Fitting a nanobody to a helical face of an LprI family protein

An exposed helix poses a chemical problem for a binder. Nonpolar side chains that gain from being covered lie beside polar and charged ones that give up water only at a cost. Our target, a lysozyme inhibitor LprI family protein from Rosenbergiella collisarenosi, presents such a mixed helical surface to a nanobody of 117 residues. All structures and binding effects described here are computed, and none has been measured.

The target sequence: MSHTDGYLGYLSCTEKVYQHSEHLLSVSLIDYRNKIEALGDRETVKFFNQNQQDWLNYRDSTCRYLSSSAIKGSDAYTHLYQLCILTENYNRIDFLNRPIPIS

The starting nanobody: QVQLQESGGGLVQAGGSLRLSCAASGSISSLKIMGWYRQAPGKQRELVAVIRGEGTTYADSVKGRFTISRDNAKNTVYLQMDSLRPEDTAVYYCNALPDISSLDPYWGQGTQVTVSS

Predicted complex (target, then binder):
């Protein structure tokens, strides 16, 4: 995606992939919640809400840690952070696209 | 708290068009994710379209016929429905989620769309 575009092209490509991952995550999340709500079990919704919050905390802390080698506010920091976030987003999207357990 | 109010539903002949609106009001800081779902009698509520920023996603059954759009100044989301078919008959619900850290989505009360052949 950015092999020949130089550093600025590389940053722009990362930003586009990052934004796309945020959109796909949002769609997957709201649809998963709709499916969970359709089960009619408030405890299942409660457990999912906790799971989502814990995952967000994990993602944010992980990506702050992995970006800490760069100066906050720099292009390098933004690049590392976005790469980390988009990677975690796609792992979460995969989780949210799995079938909801039926018992 | 946020209230969502849908409008624009009604009876329309197959092949016709409708435009749904969903206005958000109340204690709004920002609603990043807004969308439309529909529920036909005896069926589960299903995704129609979602918008976040410039990103849009559509159910396969409505691609090319429906268009979601948003007026951020009015906190209003629209669904333009063209080439309507009888199978589009359903109650259409607006929903919103402030962001992915929010625990519970907001839902409107729904607006009926009926497409006659």

Residues are numbered sequentially along each chain, without an antibody numbering scheme. Each candidate is built on the current lead, the best design so far, and compared with it. Mutations always belong to the binder, and we begin with the starting nanobody as the lead.

The first candidate is T57D in CDR2, where the threonine hydrogen-bonds to target H23 and rests against V27. I'd call T57D a heavy loser for predicted binding. No reliable pose emerges, so there are no new contacts to read. Plausibly, a carboxylate is a poor neighbour for the nonpolar valine, which threonine can meet with its methyl group.

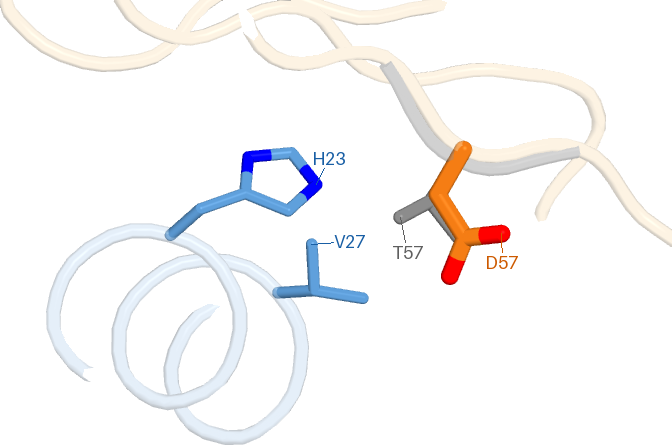
T57D laid onto the earlier design's pose beside target H23 and V27, with the old side chain gray, the new one orange and target residues blue. Throughout, dashed lines are the polar contacts of just the one model drawn; the description keeps to bonds found in a majority of the models.

Next come V50L and D104L. In CDR2, V50 touches target V27, while D104 in CDR3 forms a salt bridge with target R33 and a hydrogen bond with N49. The binder bearing both is predicted to underperform the current lead badly. Its placement on the target is uncertain. Leucine may be too long at 50, and it cannot make aspartate's polar bonds at 104, but the two effects cannot be separated.

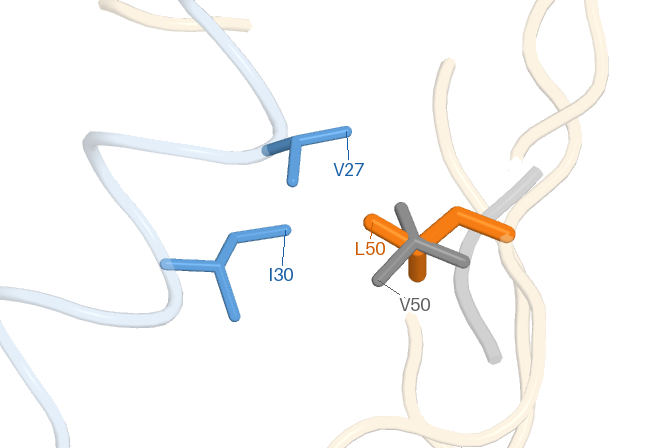
V50L with target V27 and I30.

Now consider I33N with V50Q. The CDR1 isoleucine lies against target S26, and the valine against target V27. In this variant, the modelled interaction is greatly weakened, and no trustworthy pose is found. Both mutations replace hydrocarbon with an amide, which probably pays to shed water without finding a partner.

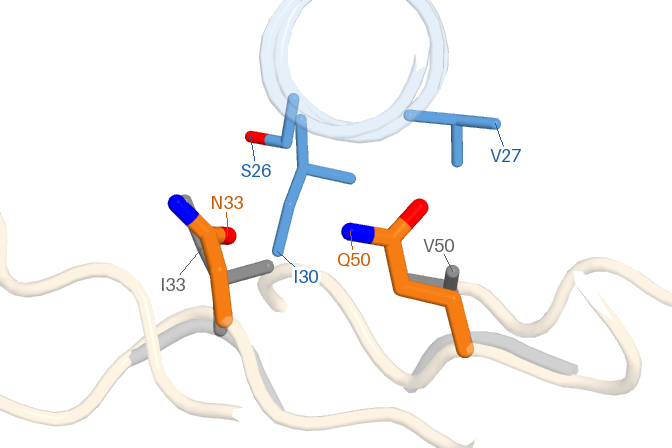
V50Q and I33N laid onto the earlier design's pose, with target S26, V27 and I30.

G55A adds a methyl group in CDR2, where the glycine only grazes target H23. All told, the G55A variant is predicted to bind more strongly, and it becomes the current lead. The alanine now sits against H23. It likely helps by covering part of the histidine ring, and it may also steady the loop.

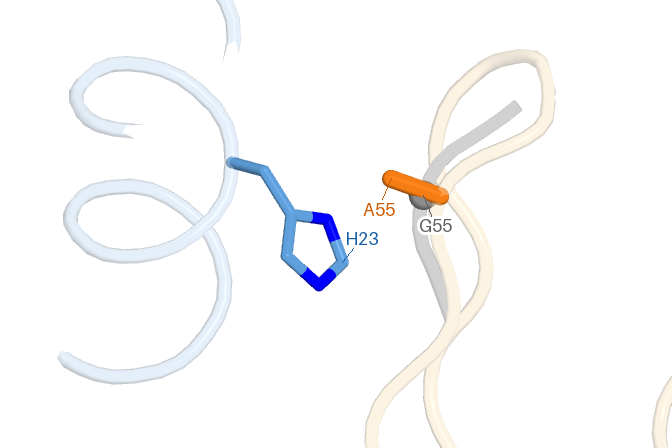
G55A with target H23.

L103V and P105L arrive together in CDR3. L103 bonds through its backbone to target R33 and N49 and also leans on N49, while P105 scarcely reaches target R33 and E37. The binder with this pair should bind more avidly than the current lead, according to the model, and both mutations are carried forward.

V103 keeps the backbone bond to R33 and the packing on N49, and L105 settles against target I30 and R33. Binder L97 gains contact with target L29 and binder W107 bonds to E37, although D104 loses its salt bridge. Better nonpolar coverage is a reasonable explanation, but neither mutation can take sole credit.

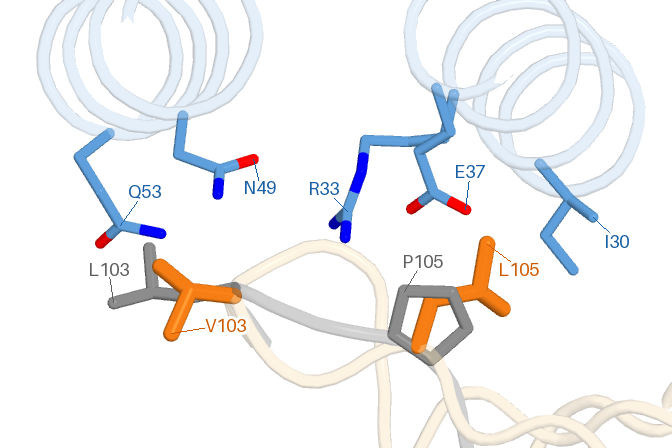
L103V and P105L with target I30, R33, E37, N49 and Q53.

K32N changes a CDR1 lysine that has no lasting contact with the target. I'd call K32N a loser for predicted binding. The asparagine makes no lasting contact either, so the contacts leave this result unexplained.

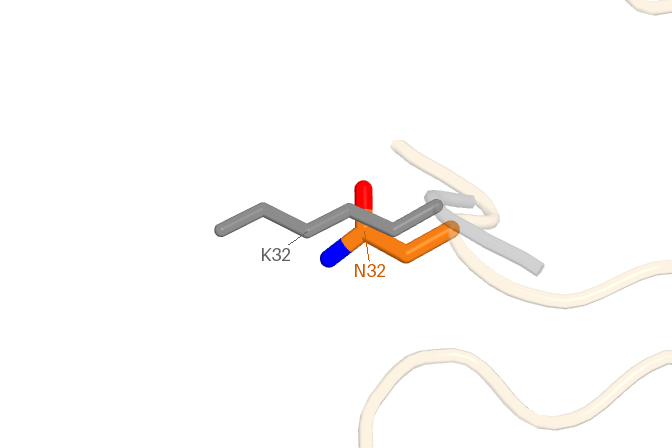
K32N, with no target residue near enough to be drawn.

The next candidate combines I100R and L105F in CDR3. I100 lies against target S26, L29 and L56, with a backbone bond to Q52, and L105 covers target I30 and R33. The binder bearing them is predicted to fall far short of the current lead.

R100 forms a salt bridge with target E22 and still touches L56, but it leaves S26 and L29 and approaches the like-charged target R59. F105 keeps the leucine's partners. Hydrogen bonds from binder Y37, S101 and V103 disappear. The arginine is the likelier culprit, since it brings charge into a largely nonpolar patch, though it is not tested alone.

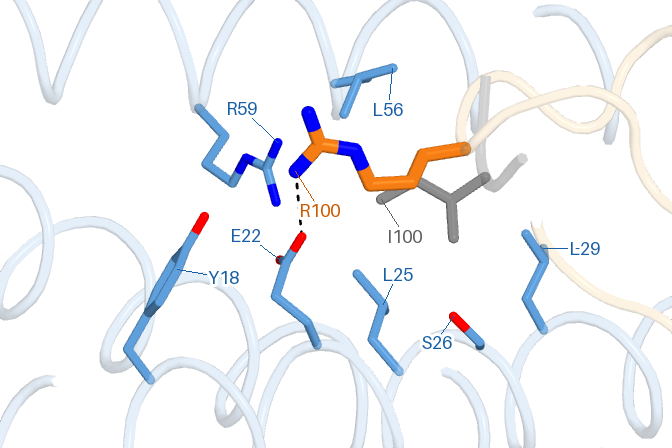
I100R with target E22, L25, S26, L29, L56 and R59.

N95S shortens a CDR3 residue that only brushes target I30. In the N95S variant, the computed interaction is weakened. Serine brushes I30 too, but its neighbours shift. Binder Y37 loses its packing on I30 and its bond to target D31, bonding to the I30 backbone instead, and binder I100 leaves S26. The asparagine may matter chiefly by holding other residues in place.

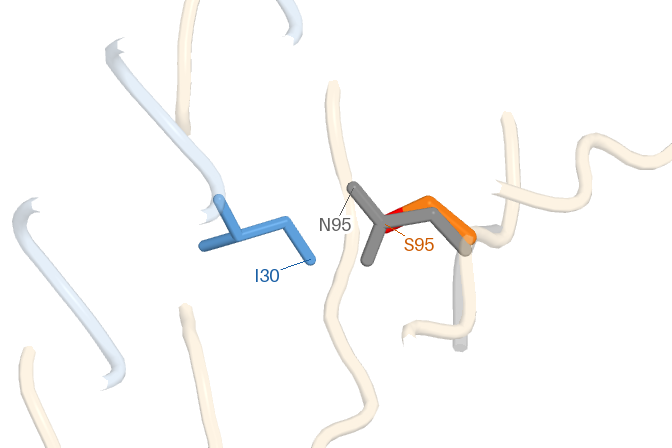
N95S with target I30.

A55F comes with S101T. The alanine touches target H23, and the CDR3 serine makes a backbone bond to target Q53. All told, this variant is expected to bind more strongly, and it takes over as the current lead.

F55 spreads across target Q19, H20 and H23. T101 keeps the backbone bond and adds contact with target L56, while binder L97 slips off L29. An aromatic ring suits the flat faces of histidines, and threonine's methyl suits a leucine, so either or both may contribute.

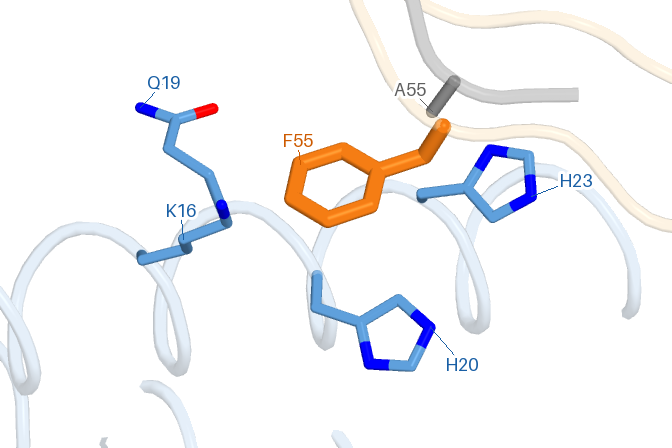
A55F with target K16, Q19, H20 and H23.

I51T and N95D alter two residues with only glancing contacts, I51 in CDR2 with target H23 and N95 with target I30. The binder with both is expected to bind far less avidly than the current lead. T51 has no steady contact, while D95 packs against I30 and bonds to target N34. Despite some gains elsewhere, binder Y37 loses its hold on I30 and D31, and binder R45 loses its backbone bond to N34. The echo of N95S suggests that disturbing these framework contacts is costly, though I51T may share the blame.

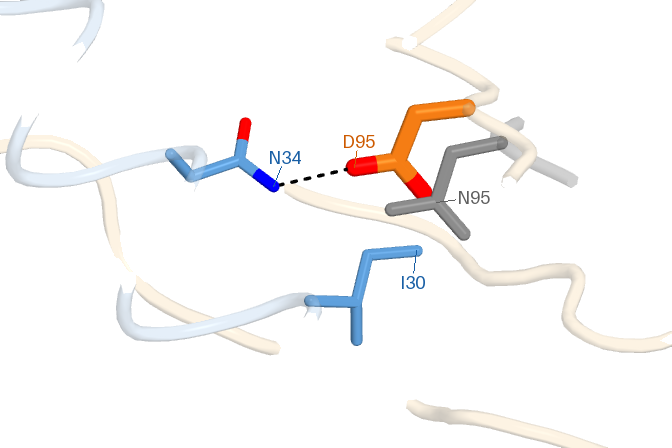
N95D with target I30 and N34.

Take L97M with V103L, both in CDR3. L97 rests on target I30, and V103 touches target N49 and bonds through its backbone to R33. I'd call the pair neutral for predicted binding, so the lead is unchanged. M97 reaches both L29 and I30, and L103 keeps the backbone bond while moving from N49 to Q52. Binder R52 gains a salt bridge with target E22, but T101 loses its contacts. Gains and losses appear to cancel.

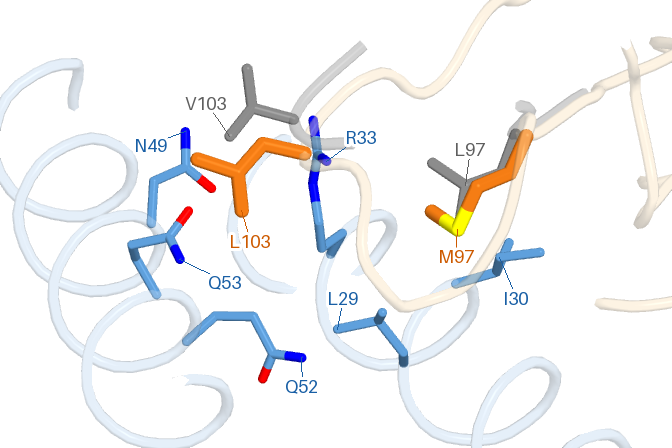
V103L and L97M with target L29, I30, R33, N49, Q52 and Q53.

E54Q is paired with L105D. In CDR2, E54 forms a salt bridge with target K16, while L105 lies over target I30 and R33. The binder bearing these mutations underperforms the current lead in the prediction. Q54 has no stable partner, and D105 gives up the packing and sits near the negative target E37. Binder T101 also loses its bond to Q53. The lost ion pair, the lost packing and the repulsion could each play a part.

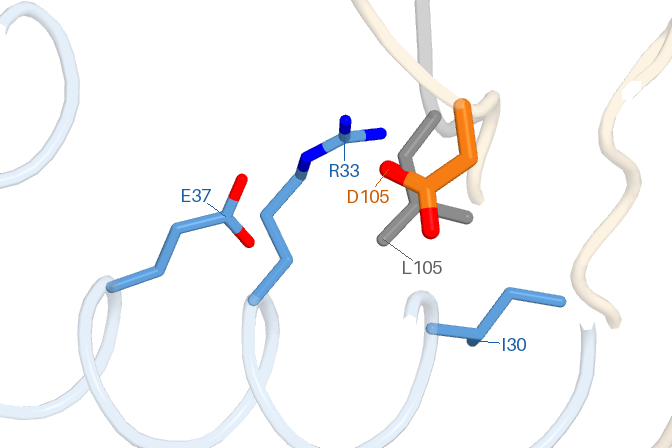
L105D with target I30, R33 and E37.

F55M and L97F move an aromatic ring from one loop to another. F55 covers target Q19, H20 and H23, and L97 touches target I30. In this variant, the interaction is predicted to weaken. M55 keeps the same partners and F97 adds target L29, while binder T101 comes away from L56. The contacts explain little here, although flexible methionine may cover the histidines less well than a ring.

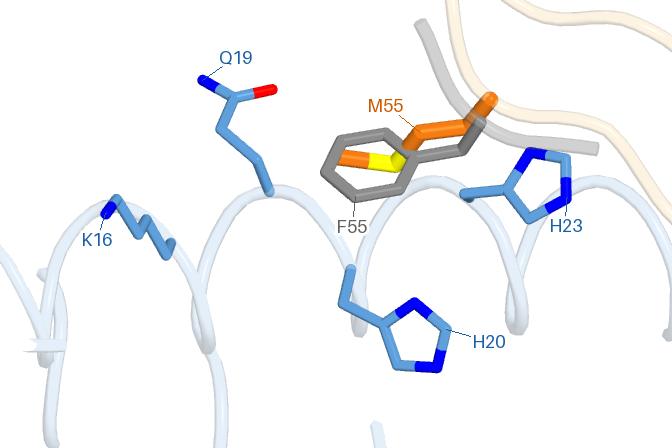
F55M with target K16, Q19, H20 and H23.

I100L moves a branch point in a side chain that, in the current lead, touches target L25, S26 and L29. All told, the I100L variant is predicted to bind about the same, and it is not adopted. Leucine stays on L25 and S26 but loses L29. This patch seems to accept either aliphatic shape.

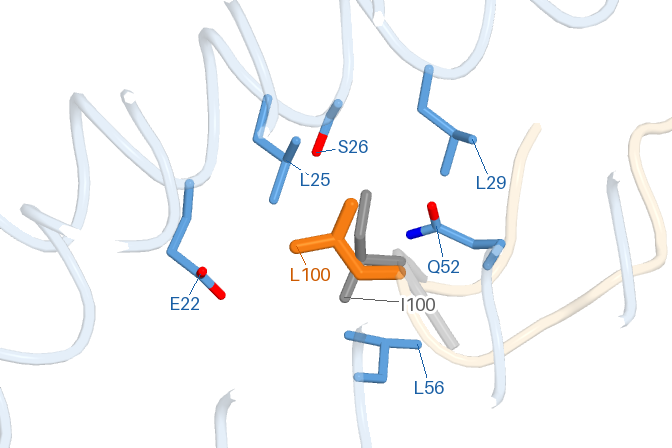
I100L with target E22, L25, S26, L29, Q52 and L56.

Now take F55L with L105F. The phenylalanine spans target Q19, H20 and H23, and the leucine meets target I30 and R33. By the model, the binder with this exchange should bind less avidly than the current lead. L55 retains only H23. F105 keeps I30 and R33 and extends to E37, while binder L97 moves from I30 to L29. Reduced coverage at 55 is a likely cause, though the bulkier ring at 105 may also fit less well.

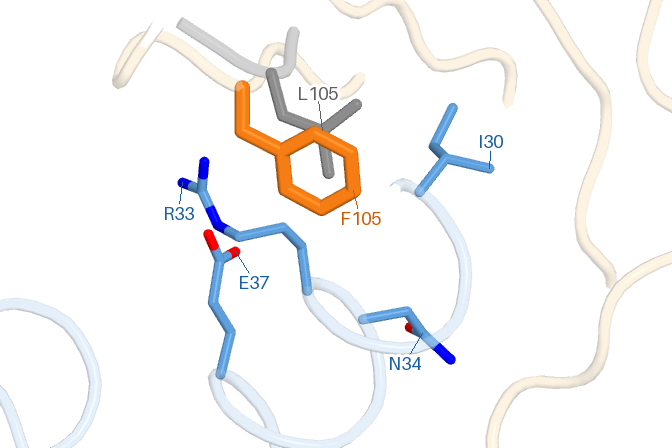
L105F with target I30, R33, N34 and E37.

I100L returns alongside L105K. I100 contacts target L25, S26 and L29, and L105 contacts target I30 and R33. I'd call this combination a severe loser for predicted binding.

L100 touches L25, S26 and L56 and makes a backbone bond to Q52. K105 abandons the packing for a salt bridge with target E37. Binder I33 also leaves I30, and binder Y37 loses contacts with D31 and N34. Because I100L alone is neutral, the evidence points to L105K. An exposed ion pair apparently cannot repay the loss of nonpolar cover over I30.

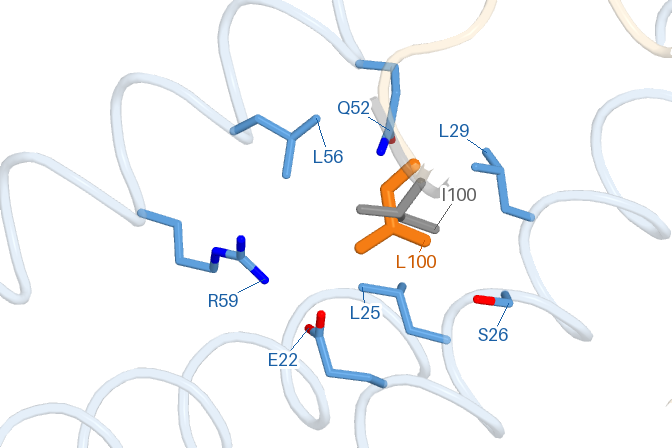
I100L with target E22, L25, S26, L29, Q52, L56 and R59.

Another candidate joins I33L to R52S. I33 sits against target S26 and I30, and R52 in CDR2 bonds to target Q19 while lying along E22 and H23. The binder bearing both is computed to underperform the current lead. L33 only skims the helix, and S52 bonds to H23 but lacks the arginine's reach. Binder Y37 and R45 also lose contacts around target D31 and N34. A looser fit at either mutated position could be responsible.

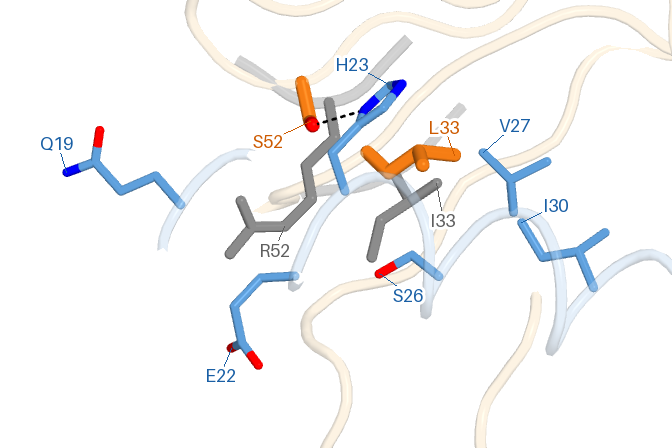
R52S and I33L with target Q19, E22, H23, S26, V27 and I30.

L97S puts a small polar residue in place of the leucine resting on target I30. In the L97S variant, the modelled interaction is weakened. Serine makes no steady contact, and binder T101 loses target Q53 and L56. New salt bridges from binder R45 to target E37 and from R52 to E22 do not make up the difference. Position 97 probably needs enough hydrocarbon to reach I30.

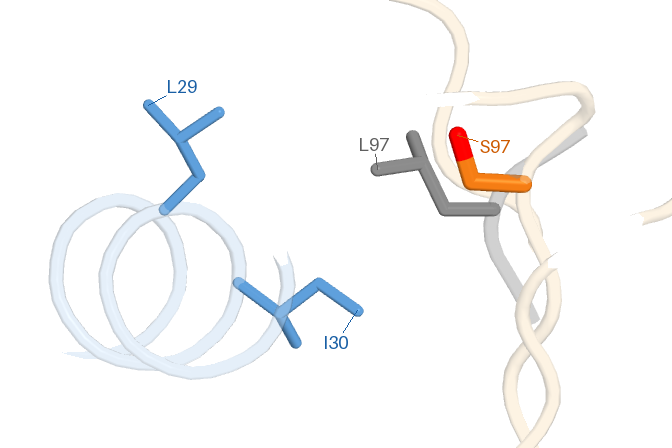
L97S with target L29 and I30.

I51R and T57R place two arginines in CDR2. I51 just grazes target H23, and T57 bonds to H23 and touches target V27. All told, this variant is predicted to bind much more weakly. R51 has no settled contact, and R57 keeps V27 but loses the H23 bond, although the binder's T56 backbone picks one up. Together with T57D, this suggests that 57 suits a small neutral residue, but I51R could also be disturbing the fold.

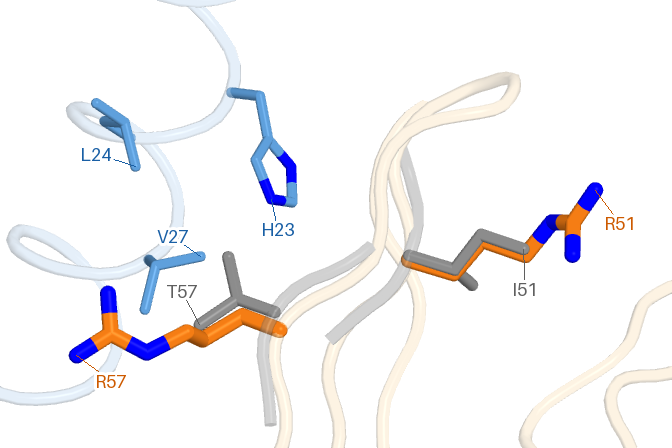
T57R and I51R with target H23, L24 and V27.

The best design overall is therefore the lead reached with A55F and S101T. Relative to the start, it carries G55F, S101T, L103V and P105L. It is predicted to bind far better than the starting nanobody, and its interface is modelled with confidence.

Its sequence: QVQLQESGGGLVQAGGSLRLSCAASGSISSLKIMGWYRQAPGKQRELVAVIRGEFTTYADSVKGRFTISRDNAKNTVYLQMDSLRPEDTAVYYCNALPDITSVDLYWGQGTQVTVSS

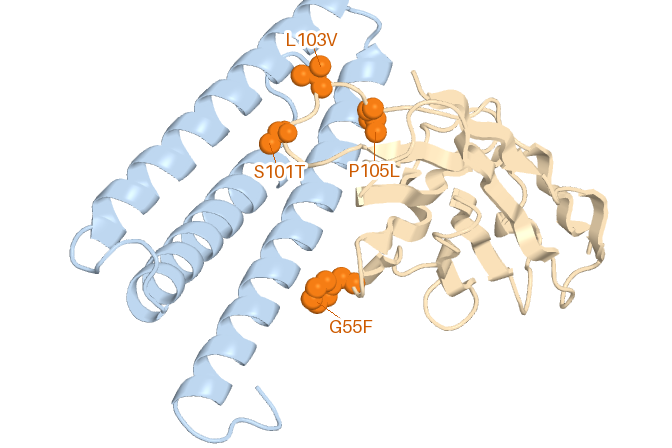
The whole final complex, with the target pale blue, the binder pale orange and the side chains that differ from the start as orange spheres.

The predictions favor a binder that covers the target's nonpolar residues with uncharged, closely fitting side chains. Target I30 is central, met by binder I33, Y37, L97 and L105. Target V27 suits the compact V50 and T57, and the patch around L25, S26 and L29 takes isoleucine or leucine at binder position 100. At one end of the site, the best design lays F55 over target Q19, H20 and H23, supported by R52 and by an E54 salt bridge to K16. On the neighbouring helical stretch, T101 meets target L56 and V103 meets N49.

The predictions also favor keeping the framework's hydrogen bonds, from Y37 to target D31, R45 to N34 and W107 to E37, and leaving binder K32 and N95 alone despite their little or no direct contact. They disfavor a small polar residue at 97 and charge at 57 or 105, and, on evidence from paired mutations, amides at 33 and 50 and arginine at 100. Above all, they argue against trading nonpolar packing for a new salt bridge.